An antibody Fv against a Kazal-like protein from Halioglobus

The starting design is an antibody Fv modelled against a Kazal-like domain-containing protein from Halioglobus sp., where it sits on a surface made mostly of loops.

Starting design: VH: QVQLVQSGAEVKKPGESLKISCKGSGYSSTRYIIGWVRQKPGKGLEWVGIIAIKLDEIRYSPSFQGLVTFSADKSSSTAYLQWSSLQASDTAIYYCAREGLIDGFIAMNVWGQGTTVTVSS VL: QSVLTQPPSASGTPGQRVTISCSGGSSNIGGSLVNWYQQLPATAPKLLIYNNNKRPSGVSDRFSGSKSGTSASLAISGLQSVDEADYFCAAYDRIDLADLFGGGTKLTVL

Target: MRTLCTLAASLLLVACATQPQATTECSEPRSLVCTREFRPTCGVLKTGGTREFASPCTACADEAVTGYIPGPCPQ

This is the structural model for those sequences.
Amino acid sequence: MRTLCTLAASLLLVACATQPQATTECSEPRSLVCTREFRPTCGVLKTGGTREFASPCTACADEAVTGYIPGPCPQ
Amino acid sequence: QVQLVQSGAEVKKPGESLKISCKGSGYSSTRYIIGWVRQKPGKGLEWVGIIAIKLDEIRYSPSFQGLVTFSADKSSSTAYLQWSSLQASDTAIYYCAREGLIDGFIAMNVWGQGTTVTVSS
Amino acid sequence: QSVLTQPPSASGTPGQRVTISCSGGSSNIGGSLVNWYQQLPATAPKLLIYNNNKRPSGVSDRFSGSKSGTSASLAISGLQSVDEADYFCAAYDRIDLADLFGGGTKLTVL
Repeated sequence: MRTLCTLAASLLLVACATQPQATTECSEPRSLVCTREFRPTCGVLKTGGTREFASPCTACADEAVTGYIPGPCPQ
Repeated sequence: QVQLVQSGAEVKKPGESLKISCKGSGYSSTRYIIGWVRQKPGKGLEWVGIIAIKLDEIRYSPSFQGLVTFSADKSSSTAYLQWSSLQASDTAIYYCAREGLIDGFIAMNVWGQGTTVTVSS
Repeated sequence: QSVLTQPPSASGTPGQRVTISCSGGSSNIGGSLVNWYQQLPATAPKLLIYNNNKRPSGVSDRFSGSKSGTSASLAISGLQSVDEADYFCAAYDRIDLADLFGGGTKLTVL
């Protein structure tokens, strides 16, 4: 998980927006036809945040997802 | 509301062609996936395959590869299942179902009423 | 094509709890997620359980699912006459490259 930091102008506070970075971006155009294999996948949402998916294919089939990280979403 | 309405019952002879339809309404997503499922008389369910209507992306069950053809009319949200030469063993009810992505997981969550196809001489 | 193994029939009386088993292998249930479908007499199937144990909106909490290893189970508590139907498990098989259904279990409510 990569942390995006916005540095505050005062003190040592690092205002970090913790946004997970996808290790793989979803291709365009998206493939919508997926098997029901179970390969736990963490989808990274374009609105920020993450959601768990059954596989990389199902993650990228959701138009709200920009990319993914293998495995369950980090807590 | 998502609904799937299938074409009416068919009585055919071996060797004849057939094209049956599944018309969807109430779709609100770009993901329009229609699956086809066969149920022979007194038997269970068999997955035939799926078609993504908007992208013309198709996946057949290996058991049906080369035996059926999927197609679609995007403007009417209609999926088609067709045979070039029916056999008696094709006698069955054919369901279409929408493959939904529910909380990141796939399931057939809306079903048509089925089309009964009878093939006999 | 392989099918997932279910008992062909099950029965119970109103109020009882009934379980329906679904057996497969490492290439299907062991490596994928299990869905369950209910087919009332002379009707289309209806999604009952997805993702092993999740209920879609509108499905009674009397229905529950579980998966362990290469087997899955559907439980129906507080059995009612309206539960009389055929029940099918489903899982993807990575060797057959196909979604598989179980052979189905006809549930009779006595």

Numbering runs sequentially along each chain, and binder residues are marked VH or VL. The first two VH binding loops meet target S31, L32 and V33, while the third reaches target C34, R36, A54 and the helix around T58. VL covers target T35 to F38, with a salt bridge from VL D99 to target R36. All structures and outcomes here are predictions, with no experiment behind them.

Step 1. What do VH I50S and VL Y92W do to the starting design?

Prediction: The pair is advantageous and becomes the running best. VL W92 lies against target T35, R36 and E37 as the tyrosine did, with a broader ring. The small VH S50 only grazes target V33, where isoleucine made firm contact. Nearby, VH E57 gains contact with target L32 and a hydrogen bond to the V33 backbone, while VL G31 loses its backbone bond to target F38. Either mutation could account for the gain, and both are carried forward.

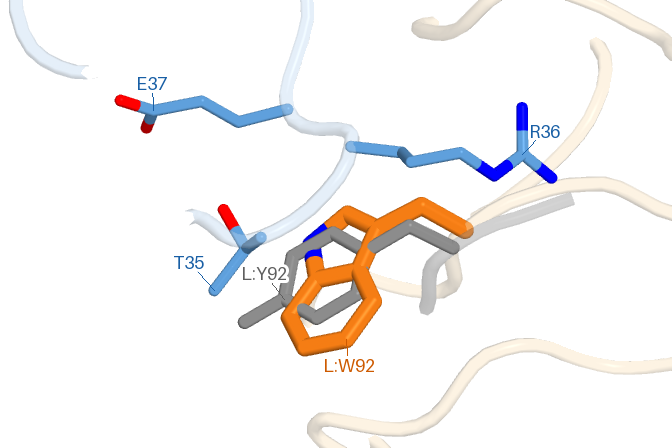
VL Y92W, with the old side chain in gray, the new one in orange and target T35, R36 and E37 in blue. Here and below, any dashes link polar atoms that lie close in one sampled model; the text goes by what most predictions agree on, which may be fewer bonds.

Step 2. How does VH R31M fare?

Prediction: It is highly damaging. VH R31 hydrogen-bonds to the backbone of target L32, and with methionine the Fv cannot be placed reliably. Methionine keeps much of the length but has no charge or side-chain donor, which suggests that the polar tip of arginine matters here.

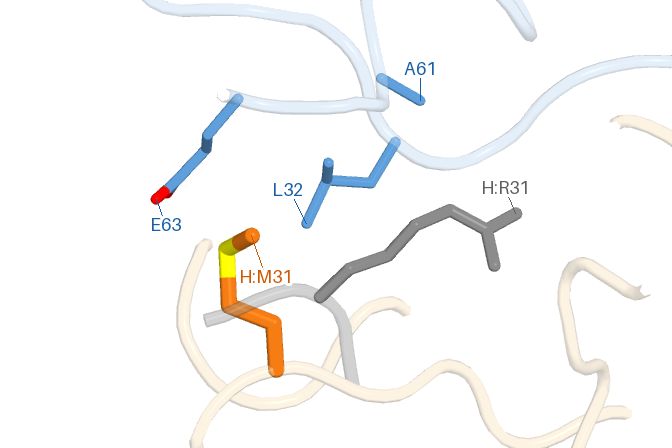
VH R31M beside target L32, A61 and E63.

Step 3. What about VH L101I?

Prediction: It is tolerated, about level with the running best, and is not adopted. Both side chains rest on target T58. They match in size and hydrophobic character, so moving the branch point appears to matter little.

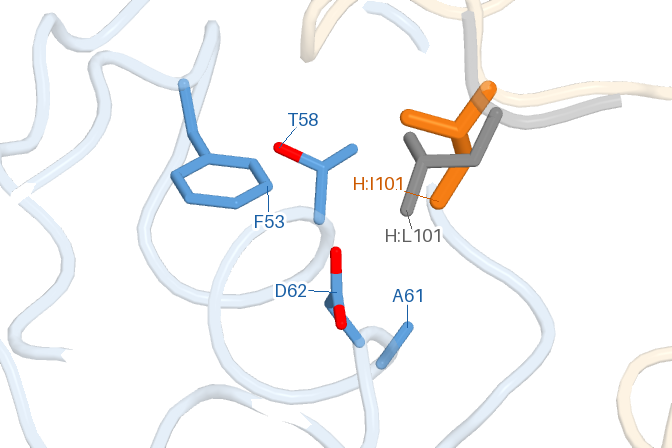
VH L101I beside target F53, T58, A61 and D62.

Step 4. What follows from VH E57L with VH L101H?

Prediction: The pair is severely damaging. VH E57 had hydrogen-bonded to target S31 and the backbone of L32 and V33, which a leucine side chain cannot do. VH H101 puts a polar ring where leucine met target T58. The variant has no dependable modelled position, and either change could be responsible.

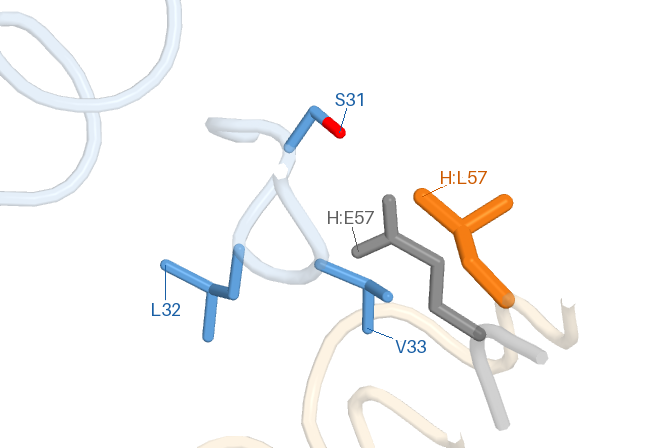
VH E57L, laid onto the earlier design's pose, with target S31, L32 and V33.

Step 5. How do VH L55Q, VH L101I and VH I106L work together?

Prediction: They are advantageous, and all three enter the running best. VH Q55 stays against target L32, and VH L106 keeps the contacts with target C34, R36 and T58. VH I101 now extends beyond target T58 to F53, A61 and D62, and VH R31 also reaches target A61. A closer fit around the helix may explain the gain. Since VH L101I alone made little difference, the benefit probably involves at least one of its companions.

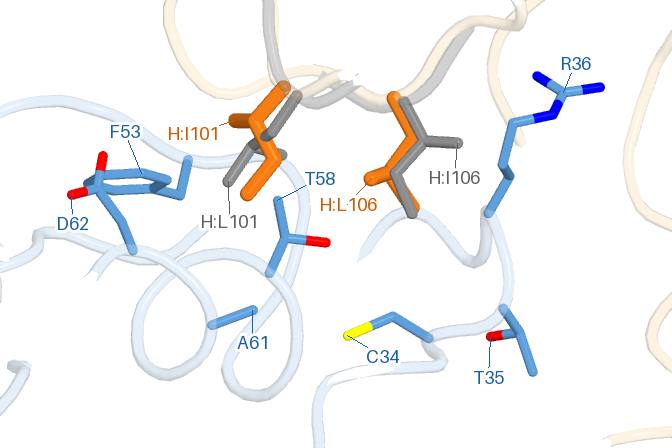
VH I106L and VH L101I with target C34, T35, R36, F53, T58, A61 and D62.

Step 6. What happens with VL L33M, VL N35P and VL D99K?

Prediction: The set is highly damaging, and no convincing arrangement of the complex emerges. Previously, VL L33 leaned on target F38, VL N35 brushed target R36, and VL D99 formed a salt bridge with that arginine. Lysine would put positive charge against positive charge, a likely problem, though proline could also distort the binder's backbone.

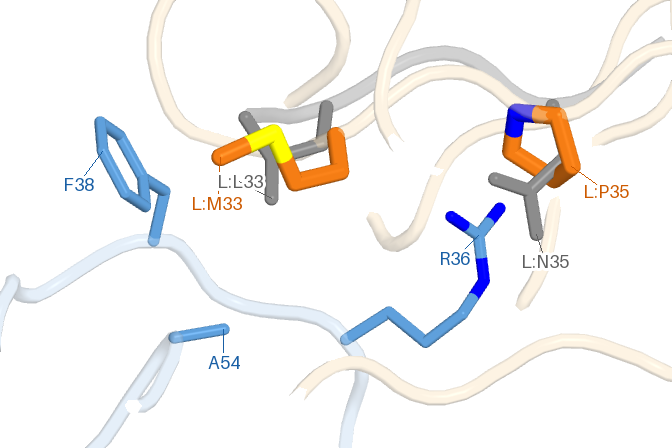
VL L33M and VL N35P, laid onto the earlier design's pose, with target R36, F38 and A54.

Step 7. Where do VH F105L, VL A91G and VL D99E lead?

Prediction: They are strongly damaging. VL E99 retains the salt bridge to target R36, and VH L105 still meets target A54. VL G91 gives up a faint contact with target R36. Elsewhere, VH I101 loses target F53 and A61 and VH E57 no longer rests on target L32, though VH I33 gains V33. These modest shifts do not fully explain so large a drop, but keeping the salt bridge is evidently not enough.

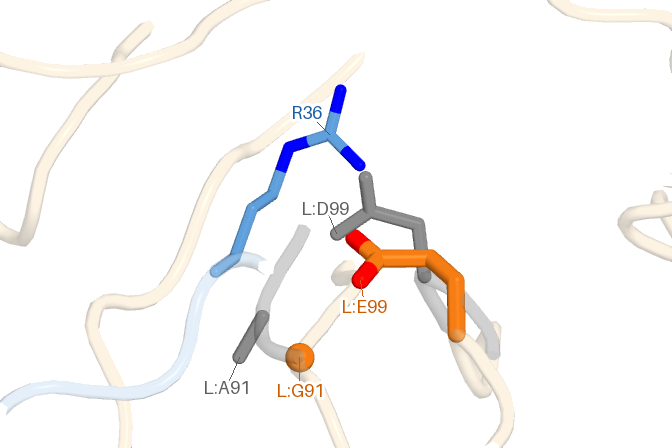
VL D99E and VL A91G beside target R36.

Step 8. What is the effect of VH E57S with VH I101R?

Prediction: The pair is severely damaging and leaves the Fv's placement uncertain. Serine is probably too short to reproduce the glutamate's hydrogen bonds along target S31 to V33. Arginine brings length and charge to the spot where isoleucine fitted among target F53, T58, A61 and D62. As in step 4, the two effects cannot be separated.

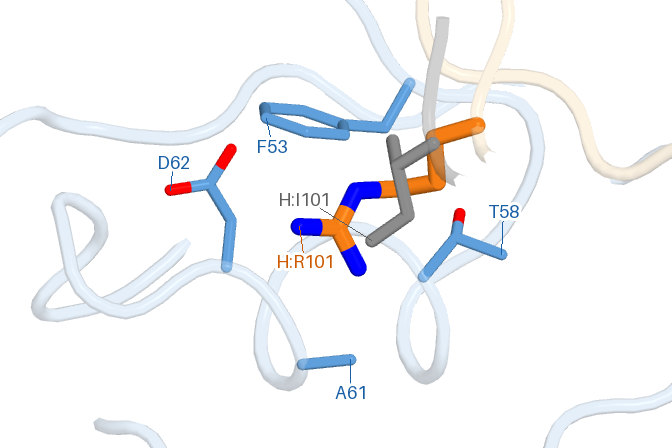
VH I101R with target F53, T58, A61 and D62.

Step 9. How does VL L33R fare?

Prediction: It is advantageous and joins the running best. VL R33 keeps the contact with target F38 and adds a backbone hydrogen bond to target R36, a link also seen in the starting design. VH F105 now meets target F38 too. Arginine's long stem can lie along an aromatic ring while its tip stays solvated, so the gain may come from enclosing that phenylalanine better.

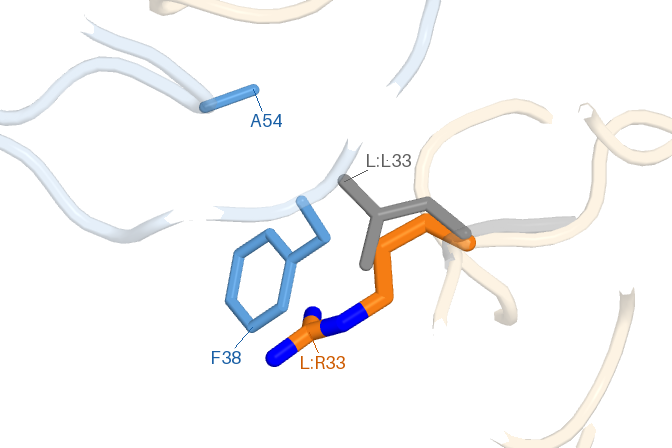
VL L33R beside target F38 and A54.

Step 10. What do VL G31E, VL R33L and VL D99Q bring?

Prediction: Together they are highly damaging. VL E31, like the glycine, only skims target F38. VL L33 undoes the previous step and loses its backbone bond, while VL Q99 trades the salt bridge to target R36 for a neutral hydrogen bond. VH E99 forms a salt bridge with that arginine instead, but VH I101 loses target F53 and A61, and VH F105 loses target F38. The cost probably has several sources.

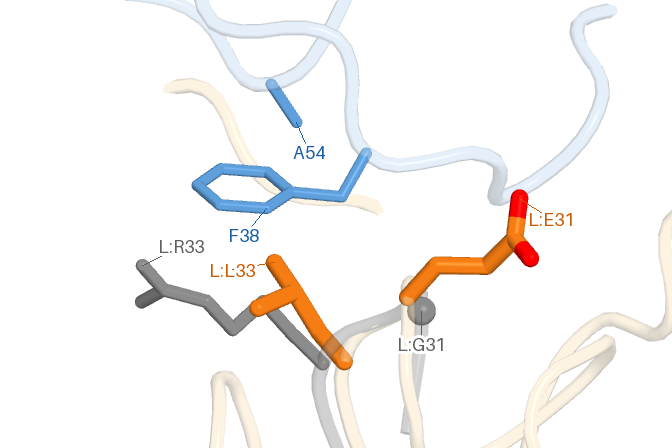
VL R33L and VL G31E with target F38 and A54.

Step 11. What about VH A52R?

Prediction: It is severely damaging. VH A52 sits just within reach of target L32 and V33, and the arginine variant yields no trustworthy model of the complex. There is probably too little room for a long, charged side chain beside these hydrophobic residues.

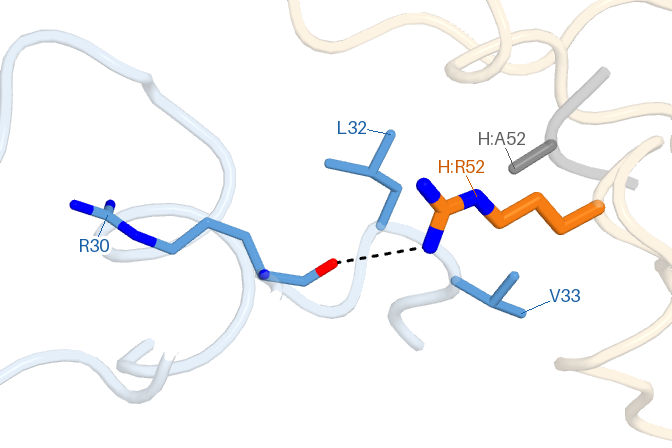
VH A52R beside target R30, L32 and V33.

Step 12. What follows from VL R33S with VL A91L?

Prediction: The pair is strongly damaging. VL S33 still touches target F38 but lacks the backbone bond to target R36, and VL L91, despite its bulk, has no consistent target contact. Across the interface, VH R31 loses target A61, and VH E57 loses its close fit to target L32 and its bond to the V33 backbone. Such distant losses suggest that the whole Fv shifts.

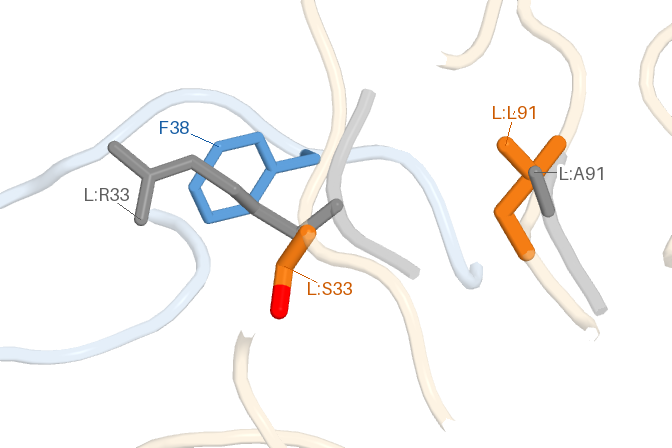
VL R33S and VL A91L near target F38, with the old binder laid onto the new pose.

Step 13. How do VH G104L and VL W92K work together?

Prediction: They are highly damaging. VH L104 touches target F53 but forfeits the glycine's backbone-to-backbone bond with target A54. VL K92 bonds to the backbone of target C34, yet loses target E37 and puts its positive charge near target R36. VH T30 also loses its hydrogen bond to target E63 as neighbouring contacts rearrange. Repulsion and the lost bonds plausibly outweigh the new contacts.

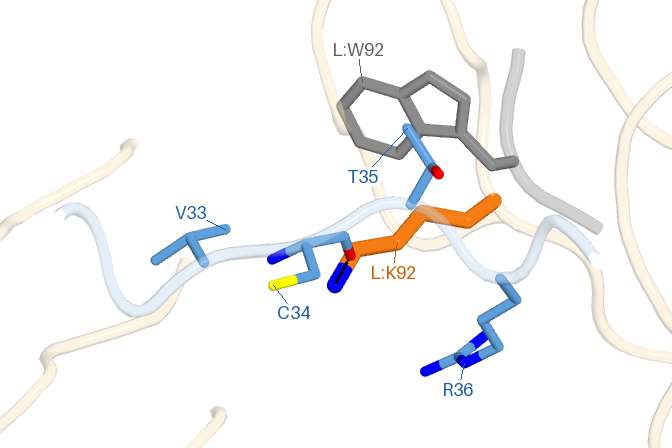
VL W92K near target V33, C34, T35 and R36, with the old binder laid onto the new pose.

Step 14. What happens with VH Q55L, VH F105T and VL R33I?

Prediction: The set is damaging, though less so than the previous pair. VH L55 still meets target L32, and the smaller VH T105 keeps target A54 but loses F38. VL I33 touches target R36 and F38 and makes a backbone bond with the former, so such a bond does not require arginine. New contacts appear, including a salt bridge from VH E99 to target R36, while VH I101 loses target F53 and A61 and VH R59 loses target T35. Poorer coverage of the target's phenylalanines may be the cause.

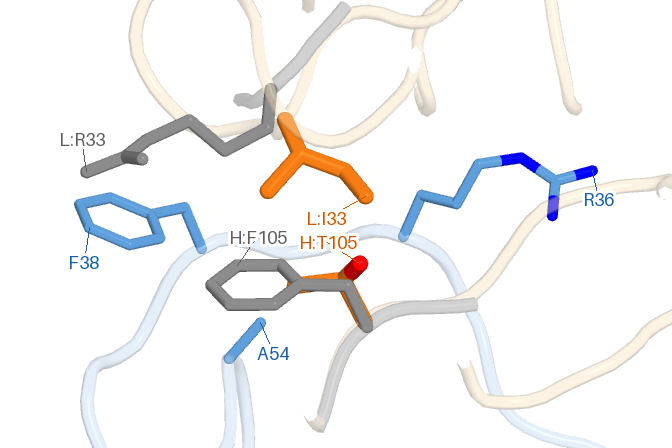
VL R33I and VH F105T with target R36, F38 and A54.

Step 15. What is the effect of VH L106W?

Prediction: It is severely damaging. Leucine fits among target C34, R36 and T58, whereas tryptophan keeps only R36. VL R33 and VL A90 lose their backbone bonds to that arginine, although VH E99 gains a salt bridge with it, and VH R59 loses target T35. The ring seems too large for this space and probably displaces its neighbours.

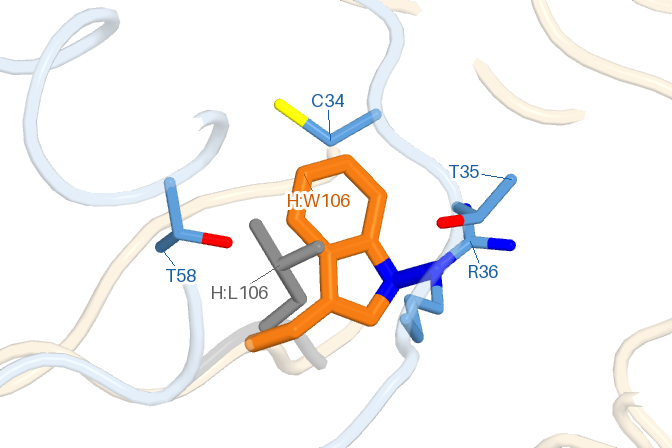
VH L106W beside target C34, T35, R36 and T58.

Step 16. Where do VH E57A, VH R59S and VH D103H lead?

Prediction: They are strongly damaging. VH A57 loses the hydrogen bonds along target S31 to V33 and scarcely reaches the valine, while VH S59 lets go of target T35. VH H103 stays peripheral, brushing target R51 and E52. VH F105 gains target F53, but VH R31, VH I33 and VL R33 all lose interactions. Removing the glutamate is a likely contributor, though it is not tested alone.

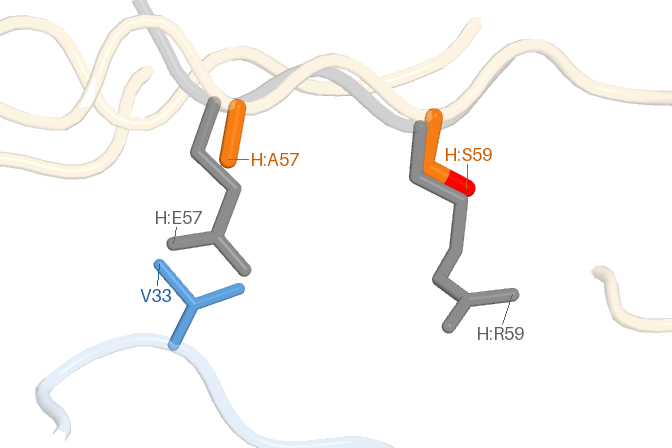
VH E57A and VH R59S near target V33, with the old binder laid onto the new pose.

Which design comes out best?

The design from step 9 does, and it is predicted to be far better than the start, with a confidently modelled interface. It carries VH I50S, L55Q, L101I and I106L, together with VL L33R and Y92W.

Final design: VH: QVQLVQSGAEVKKPGESLKISCKGSGYSSTRYIIGWVRQKPGKGLEWVGSIAIKQDEIRYSPSFQGLVTFSADKSSSTAYLQWSSLQASDTAIYYCAREGIIDGFLAMNVWGQGTTVTVSS VL: QSVLTQPPSASGTPGQRVTISCSGGSSNIGGSRVNWYQQLPATAPKLLIYNNNKRPSGVSDRFSGSKSGTSASLAISGLQSVDEADYFCAAWDRIDLADLFGGGTKLTVL

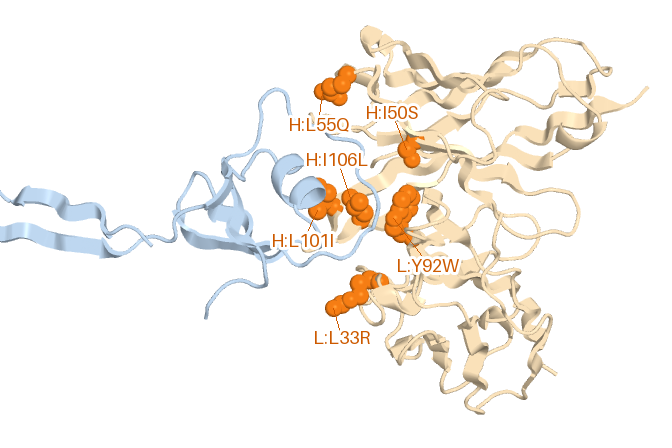
The whole final complex, with the target in pale blue, the binder in pale orange and the side chains that differ from the start as orange spheres.

What does this target want from a binder?

Along target S31 to V33, the predictions favor long polar side chains that can bond to the backbone, namely VH R31 and VH E57, with a small neighbour at VH 52. Around target R36, they favor a negative charge from VL D99, a broad aromatic ring at VL 92 and a medium aliphatic side chain at VH 106. Target F38 is best covered by VL R33 and VH F105. The helix at target T58 suits leucine or isoleucine at VH 101, and VH G104 supplies a backbone bond to target A54.

Single mutations argue for avoiding methionine at VH 31, arginine at VH 52 and tryptophan at VH 106. With less certainty, because these changes come in combinations, the predictions also disfavor replacing VH E57, VH G104 or VL D99, shrinking VH F105, and placing lysine beside target R36.